Interviewer: The target is a DUF433 domain-containing protein from the Terrabacteria group, possibly just one domain of it, and the binder is a nanobody.

The target sequence: MEFTGLRKSDDRAFPEITYVRGASGELVPVLRGTRLRVQTVVIAAHKWGFSPNQIATEYDLSEAQVNDVFAFYAAHSQEIDASIAAERIIEAANL

The starting nanobody: QVQLQESGGGLVQAGGSLRLSCAASGNISDSDIMGWYRQAPGKEREFVAAILIKGFTSYADSVKGRFTISRDNAKNTVYLQMNSLKPEDTAVYYCASNDDGYWGQGTQVTVSS

Backbone model:
């Protein structure tokens, strides 16, 4: 019997998003074919106030790619928000 | 690994100016967003300003028109020019790199009335 515990794997509803191992060793969602993390786009848009057009221009993305990231966030916001909060805790503990 | 070092803080009278610097070293991605947060005693850290590698800027409403963020990509350094300082700007100012989750140690800014 295969163990089906808490493992992160791709969400088939969002084929342009995949999970890769981040700097802390945890799996984080990125735009497929890039190193751009979903949370980076979310912070830029929602915390720092950059527009989708500015984000697309900055990272050389299409509008569709930026929309894919926001659609994924809308469906996985609890996961992404928790990941952002966890990195803030790790940052505060670093010397 | 990325290391961030803030400098330029100090004591200044209201209406005065300070210029903060944040030098980044180590393995720095050109895609990193650089910005400033601040934290006053008993308050949560709040966003101040950010700048993208291509030069787009964003500011908190409380500092628009008074603060200017800029960057020198060749030196991996971000600057925050703070003019018309007010006592409510008193805080520890932190430089941050959003993409890699790194924060500096902070630099104290104290604005006396």
């Amino acid at each position: 019997m295969e163990f089906t515990g808490l493992r992160k794997s791709d969400d088939r509803a969002f084929p342009e998003i995949t999970y890769v191992r981040g700097a802390s060793g945890e799996l984080v969602p990125v735009l497929r074919g890039t190193r751009l993390r979903v949370q980076t786009v979310v912070i830029a848009a929602h915390k720092w106030g950059f527009s989708p057009n500015q984000i697309a221009t900055e990272y050389d993305l299409s509008e569709a790619q930026v929309n894919d990231v926001f659609a994924f966030y809308a469906a996985h916001s609890q996961e992404i928000d928790a990941s952002i909060a966890a990195e803030r805790i790790i940052e505060a503990a670093n010397l | 690994q990325v290391q961030l070092q803030e400098s330029g803080g100090g004591l200044v009278q209201a209406g005065g100016s300070l210029r903060l610097s944040c030098a980044a070293s180590g393995n720095i991605s050109d895609s990193d967003i650089m910005g400033w947060y601040r934290q006053a005693p008993g308050k949560e850290r709040e966003f101040v300003a950010a700048i993208l590698i291509k030069g787009f800027t964003s500011y908190a409403d409380s500092v628009k028109g008074r603060f200017t963020i800029s960057r020198d990509n060749a030196k991996n350094t971000v600057y925050l020019q703070m003019n018309s300082l007010k006592p409510e700007d008193t805080a520890v100012y932190y430089c941050a790199s959003n993409d890699d989750g790194y924060w500096g140690q902070g630099t104290q800014v104290t604005v006396s009335s």

Where do they meet?

Designer: On a mostly helical surface, where the target's Trp48, Phe50 and Tyr59 lie among charged residues such as Arg37, Glu58 and Glu91. All three nanobody CDR loops and some framework residues take part. Numbering is sequential along each chain, with no antibody scheme. The structures and binding effects are all computed, not measured.

Interviewer: In the nanobody, what happens with asparagine 98 to phenylalanine plus tyrosine 102 to lysine?

Designer: Predicted binding is weaker. Phe98 still rests against the target's Ile43 and Trp48 but lacks asparagine's hydrogen bond to the Thr40 backbone. Position 102 trades a backbone hydrogen bond to the target's Glu91 for a salt bridge. Either replacement could be responsible. The starting design remains the parent, the best so far.

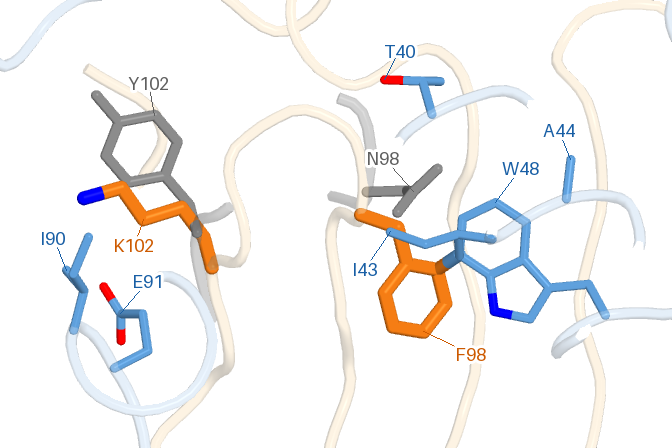
Asparagine 98 to phenylalanine and tyrosine 102 to lysine near Thr40, Trp48 and Glu91, with old side chains gray, new ones orange and target residues blue. Each close-up shows one of several predicted models, with close polar atoms joined by dashes; the text goes by what most predictions agree on, which may be fewer bonds.

Interviewer: And lysine 54 to histidine with glycine 101 to asparagine?

Designer: The pair is predicted to destabilize the complex and is dropped. In CDR2, Lys54 forms a salt bridge with the target's Asp60 and hydrogen bonds with Thr57 and Glu58. Histidine retains contact only with Glu58, while position 101 hardly touches the target either way. The lost Lys54 contacts are the likelier cause, though this design cannot separate the two.

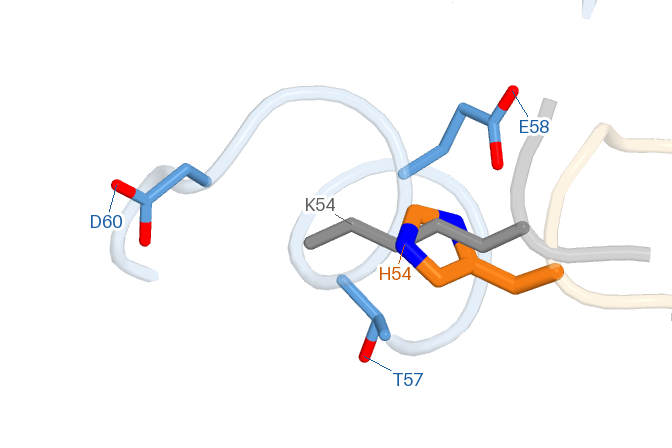
Lysine 54 to histidine near the target's Thr57, Glu58 and Asp60.

Interviewer: What about isoleucine 33 to leucine, in CDR1?

Designer: Predicted binding is essentially unchanged. Both side chains lie against the target's Trp48 and Tyr59, so either hydrophobic shape seems acceptable. The parent keeps isoleucine.

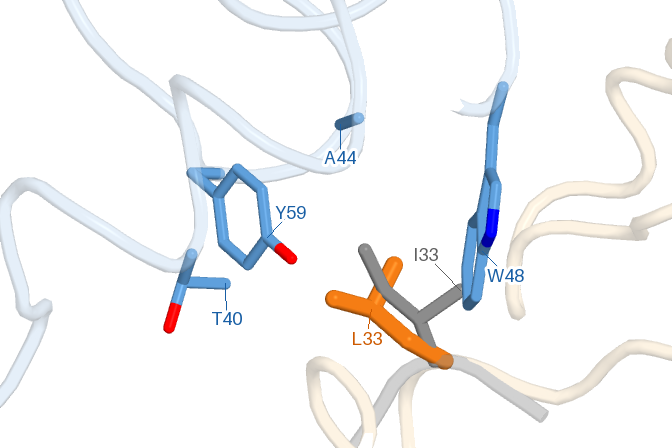
Isoleucine 33 to leucine near the target's Trp48 and Tyr59.

Interviewer: Alanine 50 to isoleucine?

Designer: Predicted binding is far weaker, and alanine stays. Its methyl group sits against the target's Trp48 and Phe50. With isoleucine, no reliable bound arrangement emerges, suggesting too little room beside those rings.

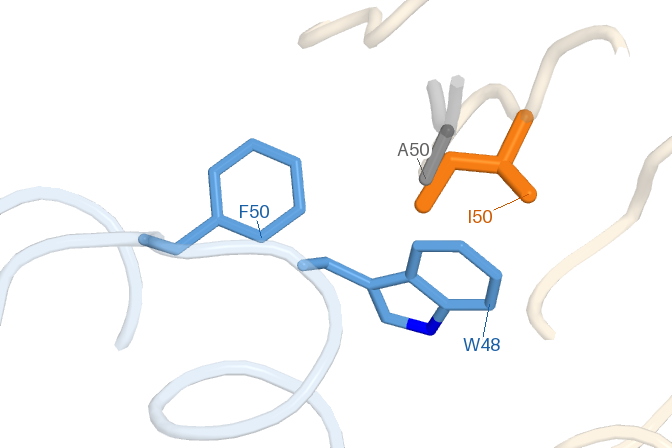
Alanine 50 to isoleucine near the target's Trp48 and Phe50.

Interviewer: How does lysine 54 to leucine fare?

Designer: Predicted binding is reduced, so the parent stands. The binder's placement is uncertain, leaving no contacts to compare, but leucine has no charged tip to pair with the target's Asp60.

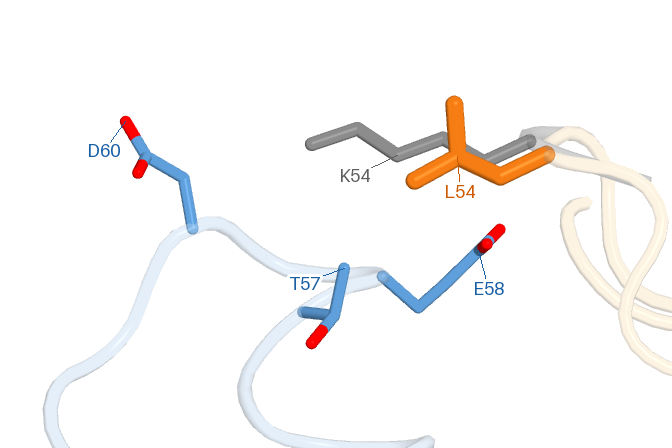
Lysine 54 to leucine near the target's Thr57, Glu58 and Asp60.

Interviewer: Leucine 52 to valine, also in CDR2?

Designer: It is predicted to destabilize the complex and is set aside. Valine still touches the target's Phe50 and Glu58, but the binder shifts. Its Ile33 gains contact with the target's Ala44 and Phe50, its Tyr37 moves a hydrogen bond from Trp48 to the Lys47 backbone, and its Asn98 loses Thr40 and Ile43. These changes do not clearly explain the outcome.

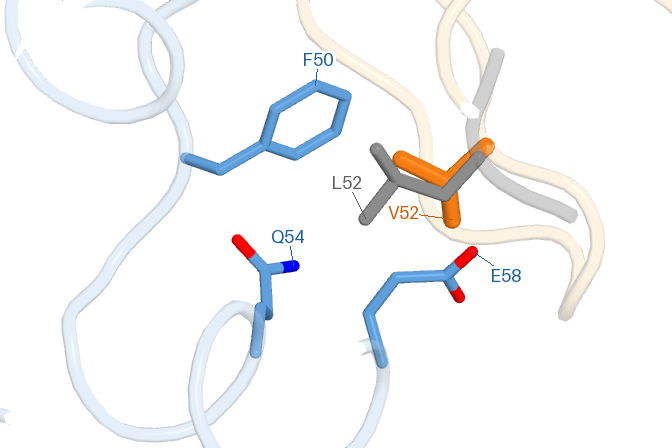
Leucine 52 to valine near the target's Phe50, Gln54 and Glu58.

Interviewer: Suppose leucine 52 to tyrosine comes with isoleucine 53 to lysine.

Designer: Predicted binding is about the same, and neither is kept. Tyrosine extends the packing to the target's Ile55 and Tyr59, and position 53 retains its backbone hydrogen bond to Glu58. Losses elsewhere, including the binder's hydrogen bonds from Tyr37 and Asn98, may offset the gains.

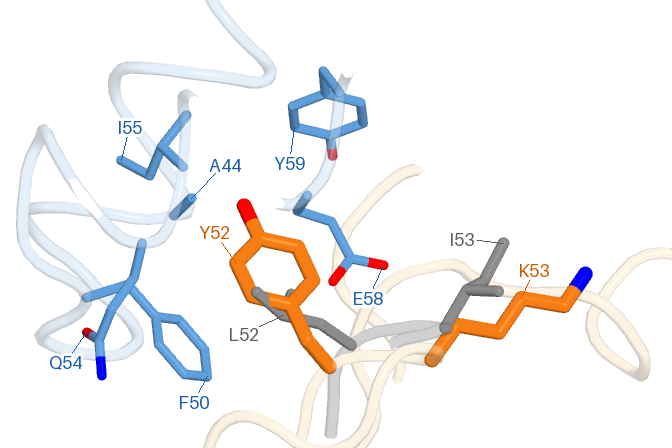
Leucine 52 to tyrosine and isoleucine 53 to lysine near the target's Phe50, Ile55, Glu58 and Tyr59.

Interviewer: What does serine 58 to isoleucine do?

Designer: It is predicted to destabilize the complex severely and is rejected. The binder's Ser58 hydrogen bonds to the target's Trp48 backbone and nestles against Phe50. Isoleucine yields no trustworthy placement, plausibly because it adds bulk and removes the hydroxyl.

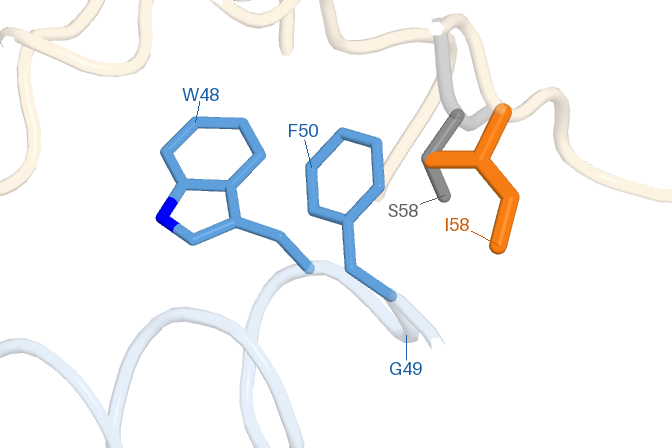
Serine 58 to isoleucine near the target's Trp48, Gly49 and Phe50.

Interviewer: And serine 58 to valine?

Designer: Predicted binding is weaker, though less drastically, so serine remains. Valine keeps the contact with the target's Phe50 but cannot make the hydrogen bond, and the binder's Phe56 loses its own Phe50 contact. Both replacements suggest that a small, polar side chain belongs here.

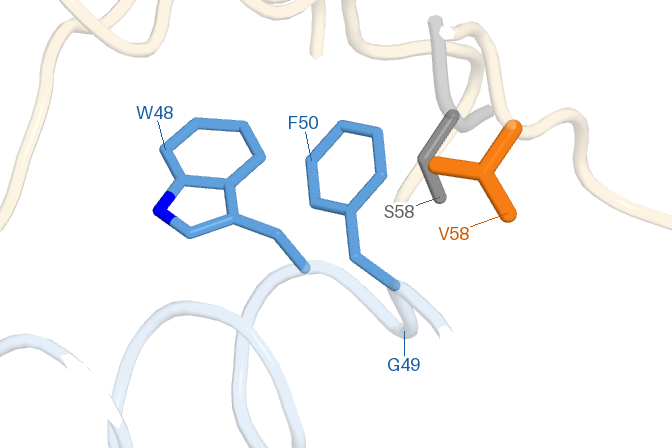
Serine 58 to valine near the target's Trp48, Gly49 and Phe50.

Interviewer: Serine 31 to valine, in CDR1?

Designer: Predicted binding hardly moves, and the parent stays. Serine touches the target's Tyr59, whereas valine has no consistent partner, so serine's contact probably contributes little.

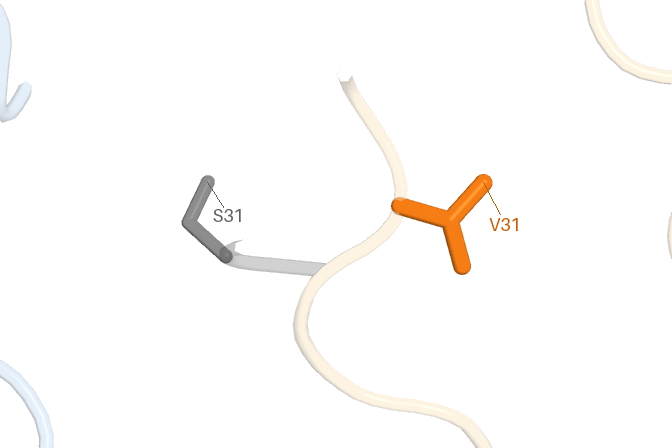
Serine 31 to valine, with the old binder laid onto the new pose and no target residue close enough to draw.

Interviewer: What about lysine 54 to asparagine?

Designer: Predicted binding is reduced, and lysine is retained. Asparagine only grazes the target's Thr57 and Glu58, the Asp60 salt bridge disappears, and the binder's Ile53 loses its backbone hydrogen bond to Glu58. Together with histidine and leucine, this points to a need for lysine's reach and positive charge.

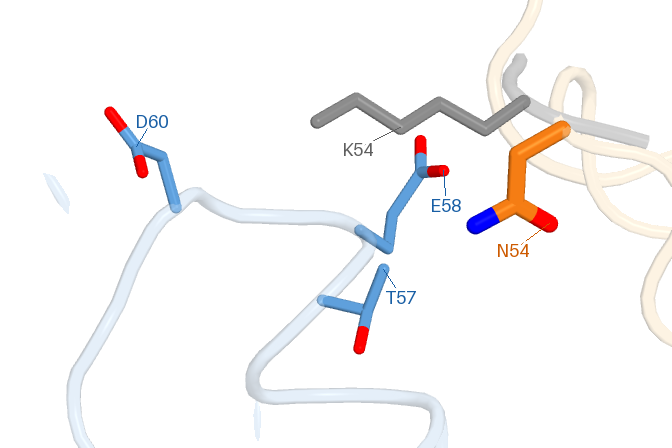
Lysine 54 to asparagine near the target's Thr57, Glu58 and Asp60.

Interviewer: Leucine 52 to threonine?

Designer: Predicted binding is stronger, and this design becomes the parent. Threonine preserves the packing with the target's Phe50 and Glu58 and adds a hydrogen bond to Glu58. The surrounding contacts rearrange just as with valine. Since the two have nearly the same shape, the hydroxyl probably makes the difference.

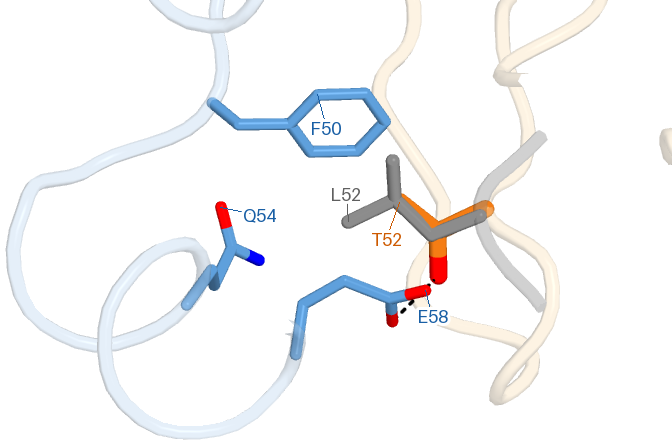
Leucine 52 to threonine near the target's Phe50, Gln54 and Glu58.

Interviewer: In CDR3, what about aspartate 99 to threonine?

Designer: Predicted binding is roughly unchanged, so aspartate stays. In this parent it forms a salt bridge with the target's Arg37, hydrogen bonds to Thr40 and touches Ile43, but lies near the like-charged Glu87. Threonine merely brushes Arg37 and Glu87. Lost attraction and relieved repulsion may cancel.

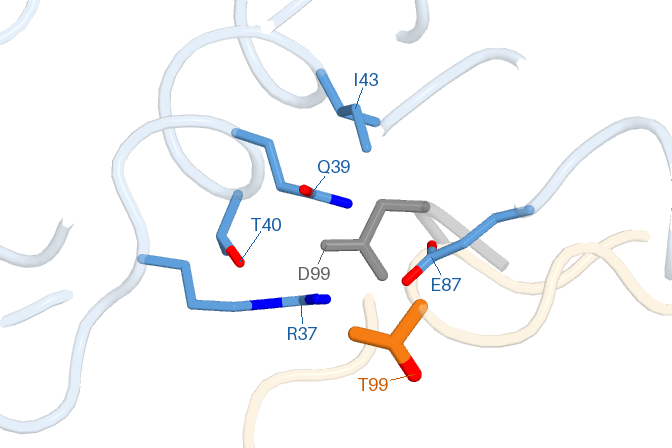
Aspartate 99 to threonine near the target's Arg37, Thr40, Ile43 and Glu87.

Interviewer: Alanine 50 to tyrosine together with threonine 52 to tyrosine?

Designer: Predicted binding is much weaker, and both are discarded. No dependable complex emerges, and threonine's hydroxyl is no longer there for the target's Glu58. Tyrosine at 52 is tolerated in an earlier design while isoleucine at 50 is not, so crowding at 50 is the likelier, though unproven, cause.

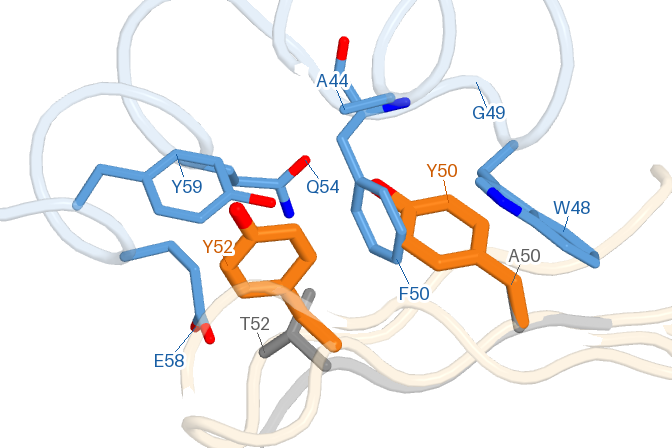
Alanine 50 to tyrosine and threonine 52 to tyrosine, laid onto the earlier design's pose near the target's Trp48, Phe50 and Glu58.

Interviewer: How about serine 31 to tyrosine?

Designer: It is predicted to stabilize the complex and joins the parent. Serine now scarcely reaches the target's Tyr59. Tyrosine lies against Arg35, Leu36 and Tyr59, and its backbone hydrogen bonds to Tyr59. The binder's Asp30 also gains a salt bridge with Arg35. A large ring seems to span a gap that serine and valine cannot.

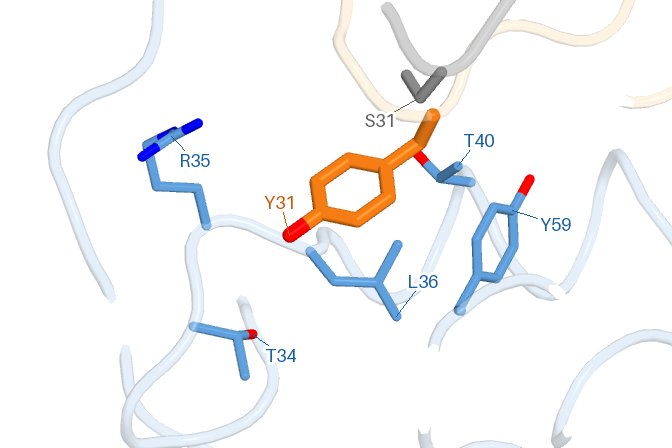
Serine 31 to tyrosine near the target's Arg35, Leu36 and Tyr59.

Interviewer: Aspartate 100 to leucine, in CDR3?

Designer: Predicted binding is improved, giving a new parent. Aspartate makes only glancing contact with the target's Arg88, whereas leucine settles against Ile43, Lys47 and Trp48. Covering that largely nonpolar surface probably explains the gain.

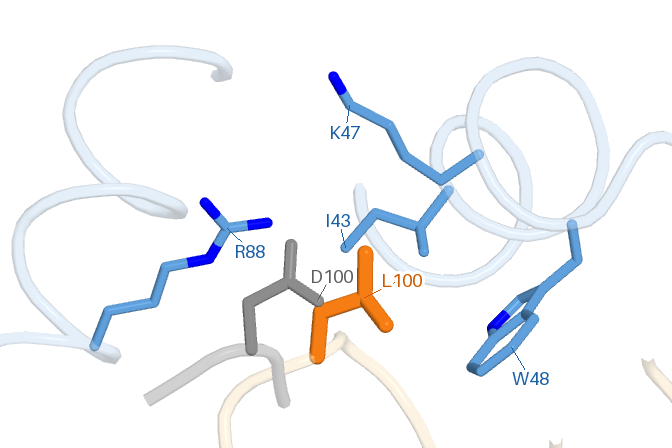
Aspartate 100 to leucine near the target's Ile43, Lys47, Trp48 and Arg88.

Interviewer: And aspartate 99 to glutamate?

Designer: Predicted binding is much the same, and the replacement is not adopted. Glutamate keeps aspartate's contacts and adds a hydrogen bond to the target's Gln39, but its negative charge remains near Glu87. The extra bond brings no evident benefit.

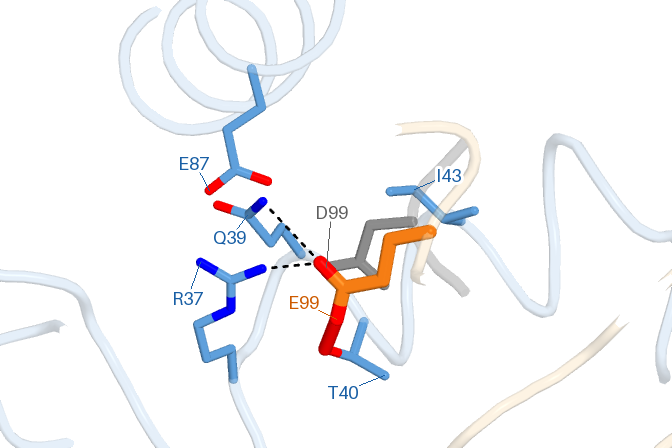
Aspartate 99 to glutamate near the target's Arg37, Gln39, Thr40 and Glu87.

Interviewer: What of aspartate 30 to glutamate with glycine 101 to lysine?

Designer: Predicted binding is stronger, and both are carried forward. In this comparison, neither residue at 30 holds a lasting target contact. Glycine barely reaches the target's Glu91, while lysine lies along Glu87 and Glu91. Positive charge should suit that acidic patch, although no salt bridge appears and neither replacement is assessed alone.

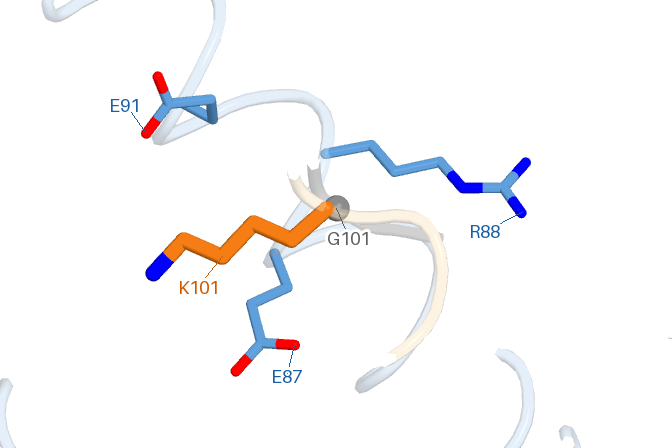
Glycine 101 to lysine near the target's Glu87, Arg88 and Glu91.

Interviewer: Which design is best overall?

Designer: That one, carrying Glu30, Tyr31, Thr52, Leu100 and Lys101. Its predicted binding is far stronger than the starting design's, and its interface is modelled with confidence.

Its sequence: QVQLQESGGGLVQAGGSLRLSCAASGNISEYDIMGWYRQAPGKEREFVAAITIKGFTSYADSVKGRFTISRDNAKNTVYLQMNSLKPEDTAVYYCASNDLKYWGQGTQVTVSS

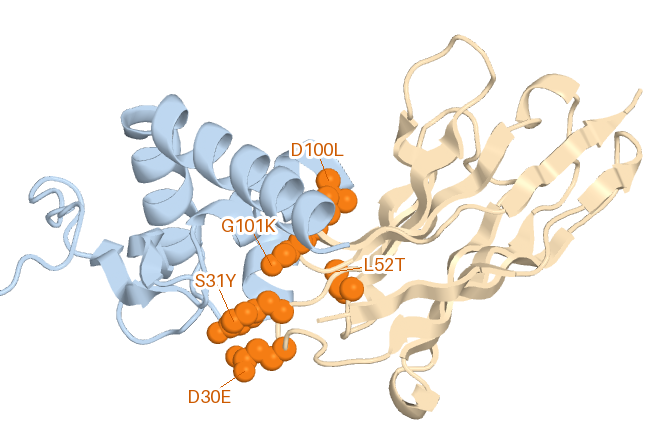
The whole final complex, with the target pale blue, the binder pale orange and side chains that differ from the start as orange spheres.

Interviewer: So what does this target want from a binder?

Designer: The predictions favor close packing around the target's Trp48 and Phe50, supplied by the binder's Ile33, Tyr37, Phe47, Phe56 and a small Ala50, with Leu100 extending the cover to Ile43 and Lys47. They favor small hydroxyl side chains at binder positions 52 and 58, bonding to the target's Glu58 and Trp48 backbone. Position 54 prefers a long, positive side chain reaching the target's Asp60, and position 31 a large ring against Arg35, Leu36 and Tyr59. Lysine at 101 may suit the acidic patch, while 99 tolerates several polar residues. The predictions argue against bulk at 50, branched hydrophobic residues at 58, valine at 52, and shorter, uncharged replacements for Lys54.